The target is the bacillithiol system redox-active protein YtxJ from Gracilibacillus.

Target sequence: MEIKNIESIEDFQQIMEENNEFVLLKNSLTCPISTAANHEYESFSENSNIPLFRLNVQHARELSNYIEDMYQIKHESPQVIRVVDGKPAWDTSHSNITESNLENNCL

Starting binder sequence: SYRANFEELAKEPMTRQQLIDNLERAQAEFAMFLKLVKSGALSGLSKKEVRAMIKHFKKAIRFFKEKLAQ

Folding the sequences together gives this model.
């Protein structure tokens, strides 16, 4: 599946309306741990059948804060959130973001 | 790559408030990284890799500080 970059609350609201399930990566452009996690996410995308999204927190601060507040999941960078039927079903962060953990928890 | 990340950062001009917010975020990310190293959560990283990551965090912080000084 192609990973789609999002920056706005409006785009994210549309994603929630259109998708029963999806995965979101909160990525930081200034964090090497996040760079490693993003490579794992790209590897996972090659075998994923569900919609995949990414935000870069430096360009999407308001969206990142909106997601933290709505889901009540403390922001981490990097952070992955699986959403199912409008609710967070699983999340992890930092070095726990691996292709294996994504496969085990999102497929 | 880290170079690609800096190109993406510079893709659009940032307001002064955005620069302040992103500087604070970069500093918080660096502090969290150091805590993770101390706790053993990143024990798979070599000392050389940890030093390289510290260098990258410092470069990101310098990027925002220099923009704010202009």
């Amino acid at each position: 599946m192609e990973i789609k970059n999002i920056e706005s609350i409006e785009d994210f609201q549309q994603i929630m309306e259109e998708n029963n399930e999806f995965v979101l990566l909160k990525n930081s452009l200034t964090c090497p741990i996040s760079t490693a996690a993003n490579h794992e996410y790209e590897s996972f995308s090659e075998n994923s059948n569900i919609p995949l999204f990414r935000l870069n927190v430096q360009h999407a601060r308001e969206l990142s804060n909106y997601i933290e507040d709505m889901y009540q999941i403390k922001h981490e960078s990097p952070q992955v959130i699986r959403v199912v039927d409008g609710k967070p079903a699983w999340d992890t962060s930092h070095s726990n973001i691996t292709e294996s953990n994504l496969e085990n928890n999102c497929l | 790559s880290y170079r690609a990340n800096f190109e993406e950062l510079a893709k659009e001009p940032m307001t002064r408030q955005q620069l302040i917010d992103n500087l604070e975020r970069a500093q918080a990310e660096f502090a969290m990284f150091l805590k993770l190293v101390k706790s053993g959560a990143l024990s798979g990283l070599s000392k050389k890799e940890v030093r390289a990551m510290i260098k990258h965090f410092k470069k990101a912080i310098r990027f925002f500080k220099e923009k704010l000084a202009q």

Every structure and effect described here comes from a computer prediction, and none is measured.

What does Asn5→Ser do in the binder's first helix? Predicted affinity is lower. Serine still touches the target's Leu29 and hydrogen-bonds to Thr35, but lacks asparagine's bond to the Leu29 backbone. The shorter side chain probably cannot reach both partners.

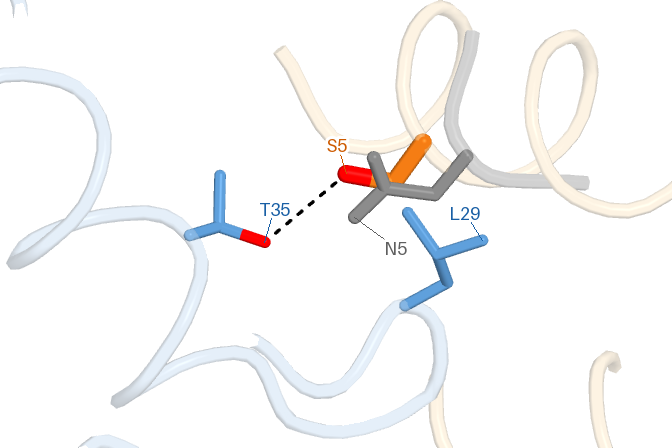
Asn5→Ser beside Leu29 and Thr35, with the old side chain gray, the new one orange and target residues blue. Here and below, any dashes link polar atoms that lie close in one sampled model; some don't hold up in repeat predictions, and the text doesn't count them.

How do Tyr2→Glu and Ala26→Arg fare together? The candidate is a far poorer predicted binder, with no reliable placement on the target. In the working design, Tyr2 rests against the target's Pro32, and Ala26, in the second helix, against Thr30. Losing an aromatic ring or crowding a small site could each be responsible.

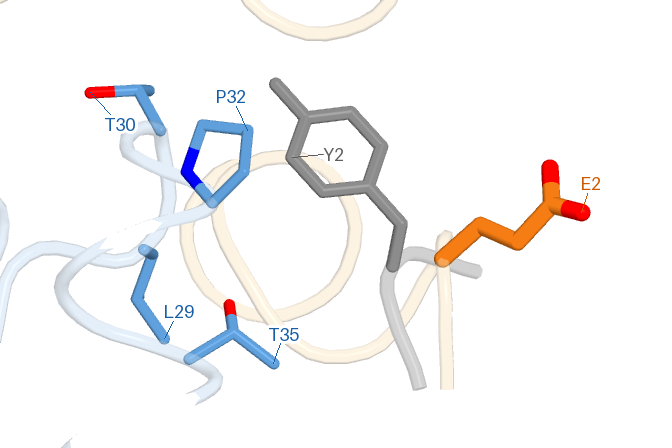
Tyr2→Glu, overlaid on the earlier design's pose, with target Leu29, Thr30, Pro32 and Thr35.

What about Glu29→Ser with Leu36→Asn, both in the second helix? The pair is computed to be strongly unfavorable, and the binding position becomes uncertain. Glu29 hydrogen-bonds to the target's Ser28 and Thr30, while Leu36 has no consistent contact. Serine may be too short for those bonds, though neither edit is tested alone.

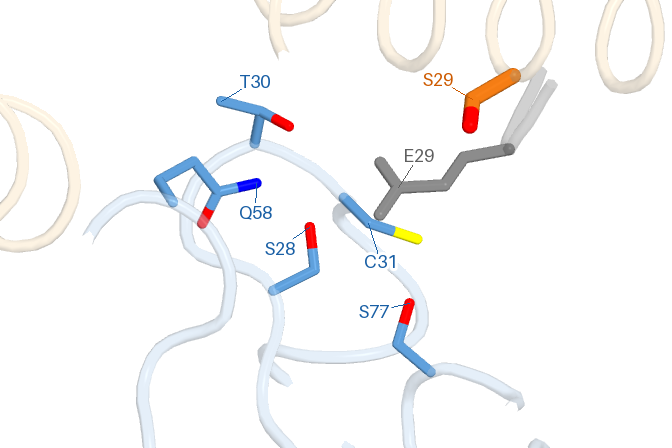
Glu29→Ser with target Ser28, Thr30, Cys31, Gln58 and Ser77.

How does the third helix take Phe57→Tyr? Predicted affinity falls. Both rings lie against the target's Cys31 and Pro32. Elsewhere, the binder's Asn22 gains a hydrogen bond to Arg61, and its Arg25 leaves Val57. The added hydroxyl may be awkward in a nonpolar spot, but the contacts give no clear explanation.

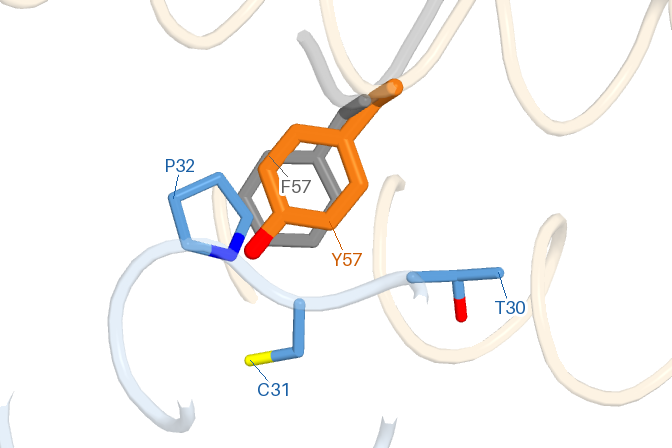
Phe57→Tyr with target Thr30, Cys31 and Pro32.

What follows from Leu9→Ala plus Phe57→Met? This is a much poorer predicted binder. In the first helix, alanine keeps the target's Leu29 and adds a backbone hydrogen bond to His59, but loses Gln58. Methionine keeps Pro32 and loses Cys31. The binder's Asn5 and Glu8 also shed contacts, so thinner packing may loosen the whole first helix, although the blame cannot be divided.

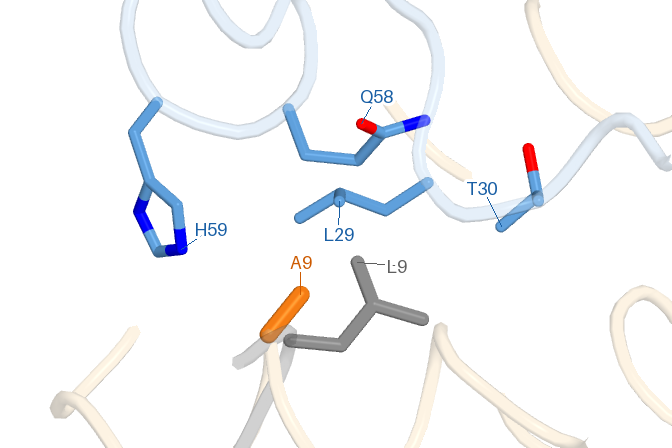
Leu9→Ala with target Leu29, Thr30, Gln58 and His59.

Does Glu8→Ile, in the first helix, make a difference? It is computed to be unfavorable. Isoleucine still meets the target's Leu29, but the backbone hydrogen bond to His59 disappears. A branched, nonpolar side chain may shift the helix while bringing no new contact in return.

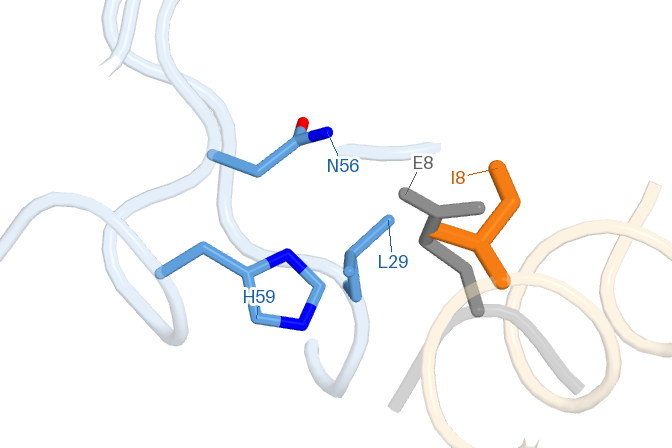
Glu8→Ile with target Leu29, Asn56 and His59.

And Ser43→Ala, in the loop after the second helix? Predicted affinity is higher, and the candidate becomes the working design. Neither residue touches the target consistently, so the contacts do not account for the gain.

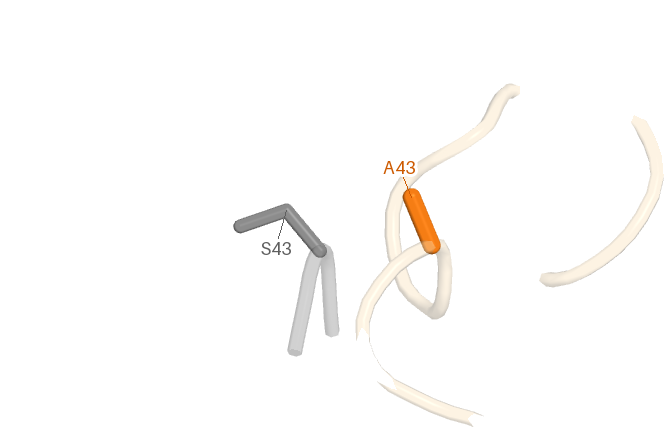
Ser43→Ala, with no target residue close enough to be drawn.

What happens with Glu12→Asp, in the loop after the first helix? The result is a poorer predicted binder. Glutamate lies against the target's His59 and near the like-charged Glu7. Aspartate, one carbon shorter, stays near Glu7 but loses His59, and the binder's Ala26 leaves Thr30. It seems to keep the repulsion without the compensating contact.

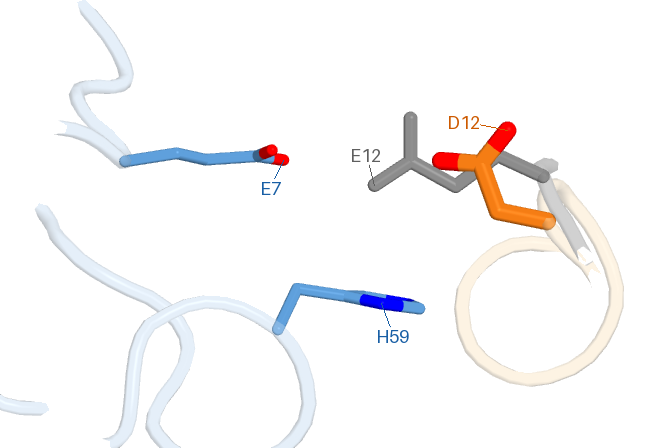
Glu12→Asp with target Glu7 and His59.

What is the effect of Leu9→Val? Predicted affinity drops sharply. Valine retains the target's Leu29 but loses Gln58 and the backbone bond to His59 that Leu9 makes in the working design. The binder's Tyr2, Asn22 and Ala26 also lose contacts, though Arg25 gains a bond to His75. As with alanine, the likely trouble is too little reach to span Leu29 and Gln58.

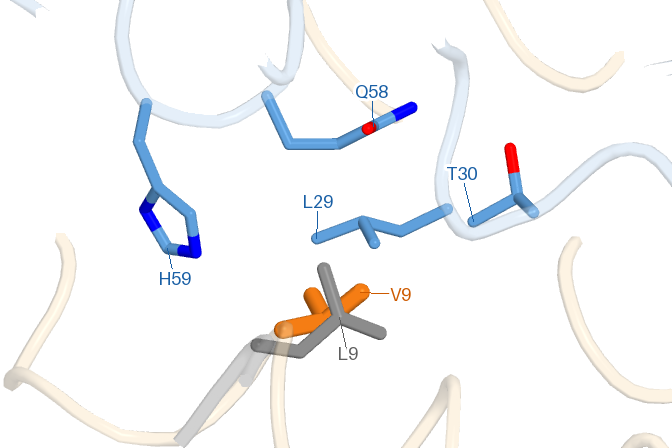
Leu9→Val with target Leu29, Thr30, Gln58 and His59.

How does Asn5→Ile compare? It is computed to be highly unfavorable. Isoleucine touches the target's Leu29, but its side chain cannot hydrogen-bond to that residue's backbone or to Thr35. The binder's Tyr2 also comes away from Pro32 and Thr35. Together with the serine result, this suggests that polar bonding here holds the start of the helix in place.

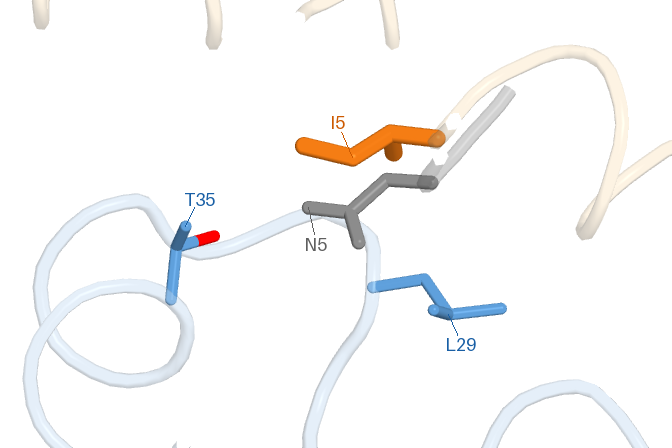
Asn5→Ile with target Leu29 and Thr35.

What do Arg25→Glu and Ala60→Val, in the second and third helices, do together? They give a far better predicted binder, and both enter the working design. Arg25 touches the target's Val57 but sits close to Arg61, positive against positive. Glutamate instead forms a salt bridge with Arg61 and hydrogen-bonds to His75 and Ser77. Valine, like alanine, rests against Thr30.

The binder's Asn22, Glu29 and Met32 gain contacts with Arg61, Ser77 and His94 respectively, while Asn5 loses its bond to Leu29 and Glu8 loses both its contacts. Turning repulsion into attraction is a plausible cause, but valine's share is unknown.

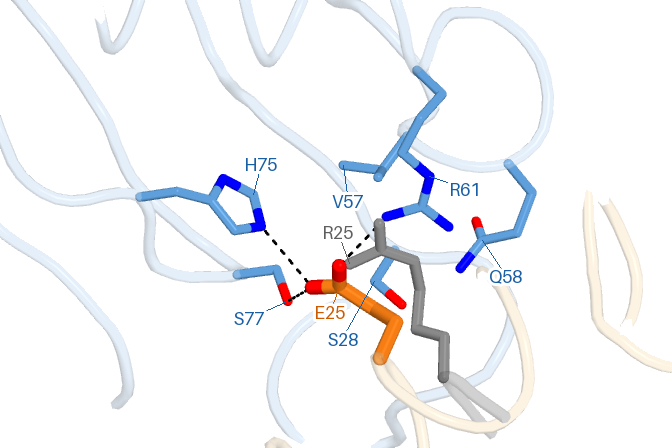
Arg25→Glu with target Ser28, Val57, Gln58, Arg61, His75 and Ser77.

Where does Ala26→Tyr lead? Predicted affinity is much lower. Alanine only grazes the target's Thr30, whereas tyrosine contacts and hydrogen-bonds to Leu29, Thr30 and Gln58. The binder's Tyr2, Phe6 and Leu9 also gain contact with Thr30. Yet Leu9 loses Leu29, Asn22 loses Gln58, and Glu29 loses its bond to Thr30. The ring apparently wedges in at the expense of more valuable interactions.

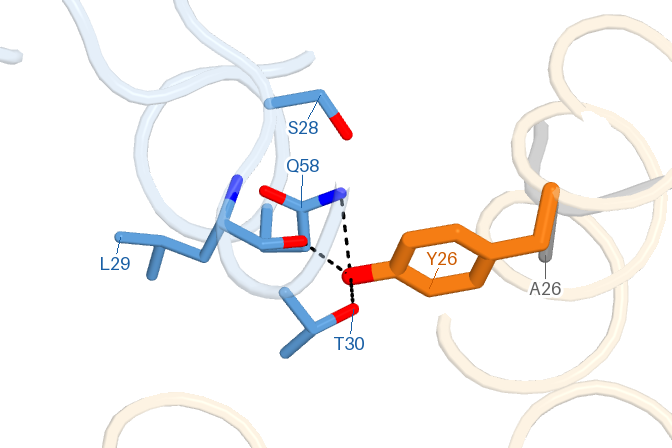
Ala26→Tyr with target Ser28, Leu29, Thr30 and Gln58.

Does Lys59→Arg, in the third helix, matter? The edit is computed to be favorable and joins the working design. Both side chains are positive and neither makes lasting contact with the target, so the interface offers no explanation.

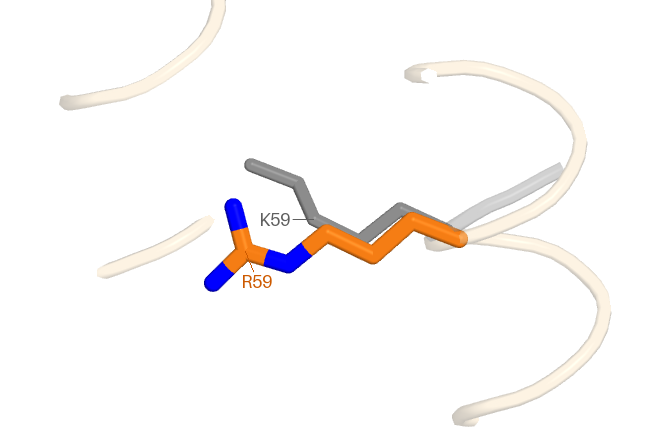
Lys59→Arg, with no target residue near enough to be shown.

What comes of Tyr2→Trp with the loop edit Ala41→Glu? Predicted affinity is about the same, and neither is kept. Tryptophan covers the target's Pro32 and Thr35 as tyrosine does. Position 41 merely brushes Ser95, and with glutamate also Asn96. Both edits seem tolerated, unless their effects cancel.

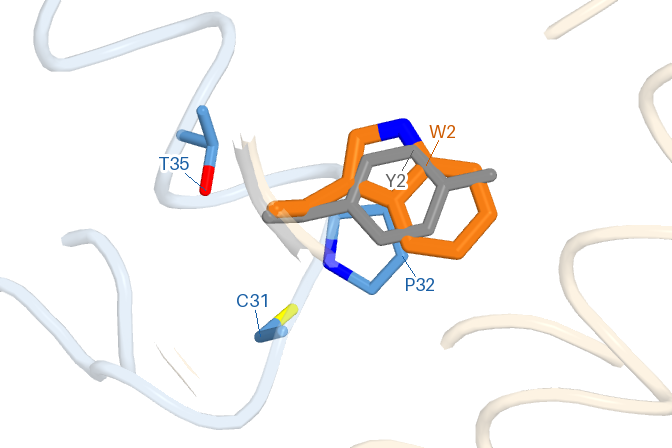
Tyr2→Trp with target Cys31, Pro32 and Thr35.

How about Glu29→Leu with Phe64→Leu? The candidate is a far poorer predicted binder. Leucine at 29 gives up hydrogen bonds to the target's Ser28, Thr30 and Ser77 and hardly reaches Cys31. At 64, in the third helix, contact with Thr30 vanishes. The binder shifts, gaining contacts at Glu8 and Leu9 but losing bonds at Phe6, Glu12 and Glu25. Removing a carboxylate from among three hydroxyls is a likely cost, though the lost ring may also matter.

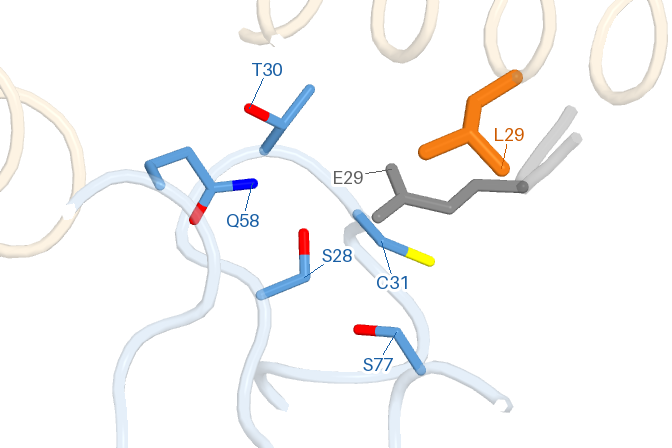
Glu29→Leu with target Ser28, Thr30, Cys31, Gln58 and Ser77.

What does Tyr2→Phe change? It is computed to be roughly neutral, so tyrosine stays. Phenylalanine keeps the contacts with the target's Pro32 and Thr35, suggesting that the ring does the work and the hydroxyl is dispensable.

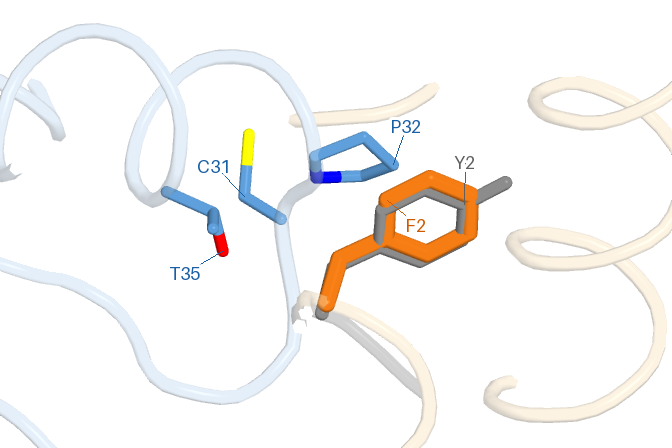
Tyr2→Phe with target Cys31, Pro32 and Thr35.

And Phe57→Leu? Predicted affinity is essentially unchanged, and phenylalanine is retained. Leucine holds the target's Pro32 but loses Cys31, while the binder's Asn5, Phe6 and Phe64 each lose a contact. Nonpolar cover for Pro32 may be enough here, though it is unclear why the other losses cost so little.

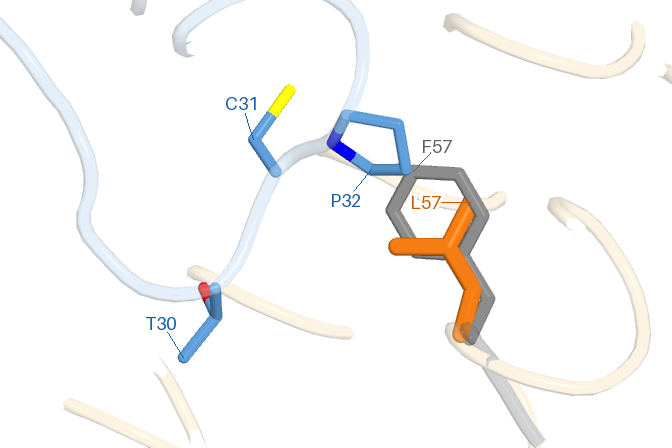
Phe57→Leu with target Thr30, Cys31 and Pro32.

What results from Glu12→Lys? It is a comparable predicted binder and is not carried forward. Glutamate now both touches and hydrogen-bonds to the target's His59, whereas lysine only skims it, and the binder's Leu9 loses Leu29. Unlike aspartate, lysine removes the negative charge near the target's Glu7, which might offset those losses.

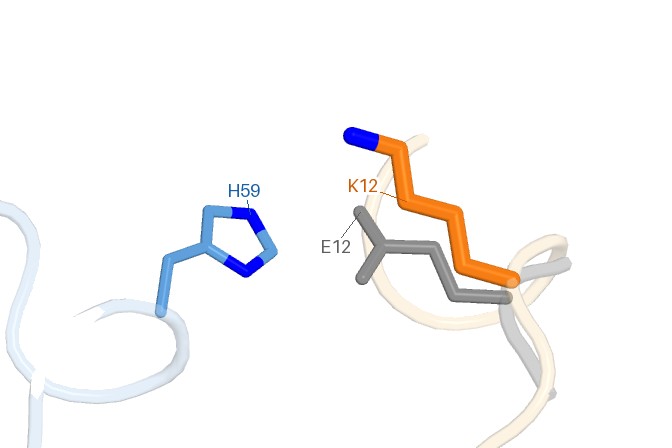
Glu12→Lys with target His59.

The best design overall carries Arg25→Glu, Ser43→Ala, Lys59→Arg and Ala60→Val. It is a far better predicted binder than the starting design, with a confidently modelled interface.

Final binder sequence: SYRANFEELAKEPMTRQQLIDNLEEAQAEFAMFLKLVKSGALAGLSKKEVRAMIKHFKRVIRFFKEKLAQ

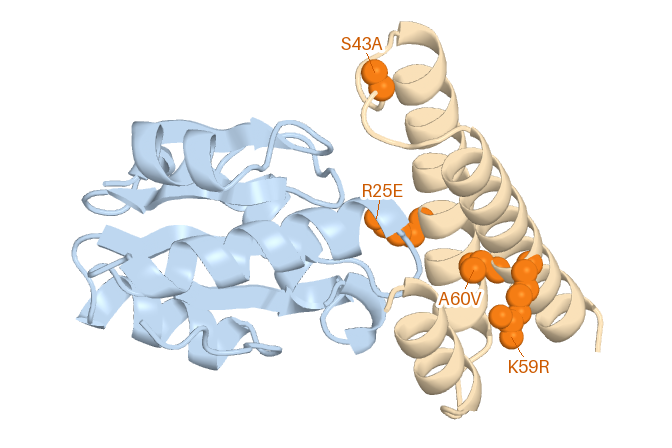
The final complex, with the target pale blue, the binder pale orange and side chains that differ from the start as orange spheres.

So what does this target want from a binder? The predictions favor a close fit around the target's stretch from Ser28 to Ile33. On the polar side, they favor glutamate at binder position 25, facing Arg61, His75 and Ser77, and at 29, bonding to Ser28, Thr30 and Ser77, although both positions are tested only in paired edits. Position 5 does best with asparagine, which bonds to Thr35.

For packing, they favor leucine at binder position 9 across the target's Leu29 and Gln58, an aromatic ring at 2, and phenylalanine or leucine at 57 over Pro32. In the final model, the binder's Val60 and Phe64 cover Thr30, Phe33 and Leu42 meet Ile33, and Met32 and Leu36 meet His94.

The predictions argue against bulk at binder position 26, shorter side chains at 9, serine or isoleucine at 5, isoleucine at 8, aspartate at 12 and tyrosine at 57. A positive charge facing the target's Arg61 is probably best avoided too.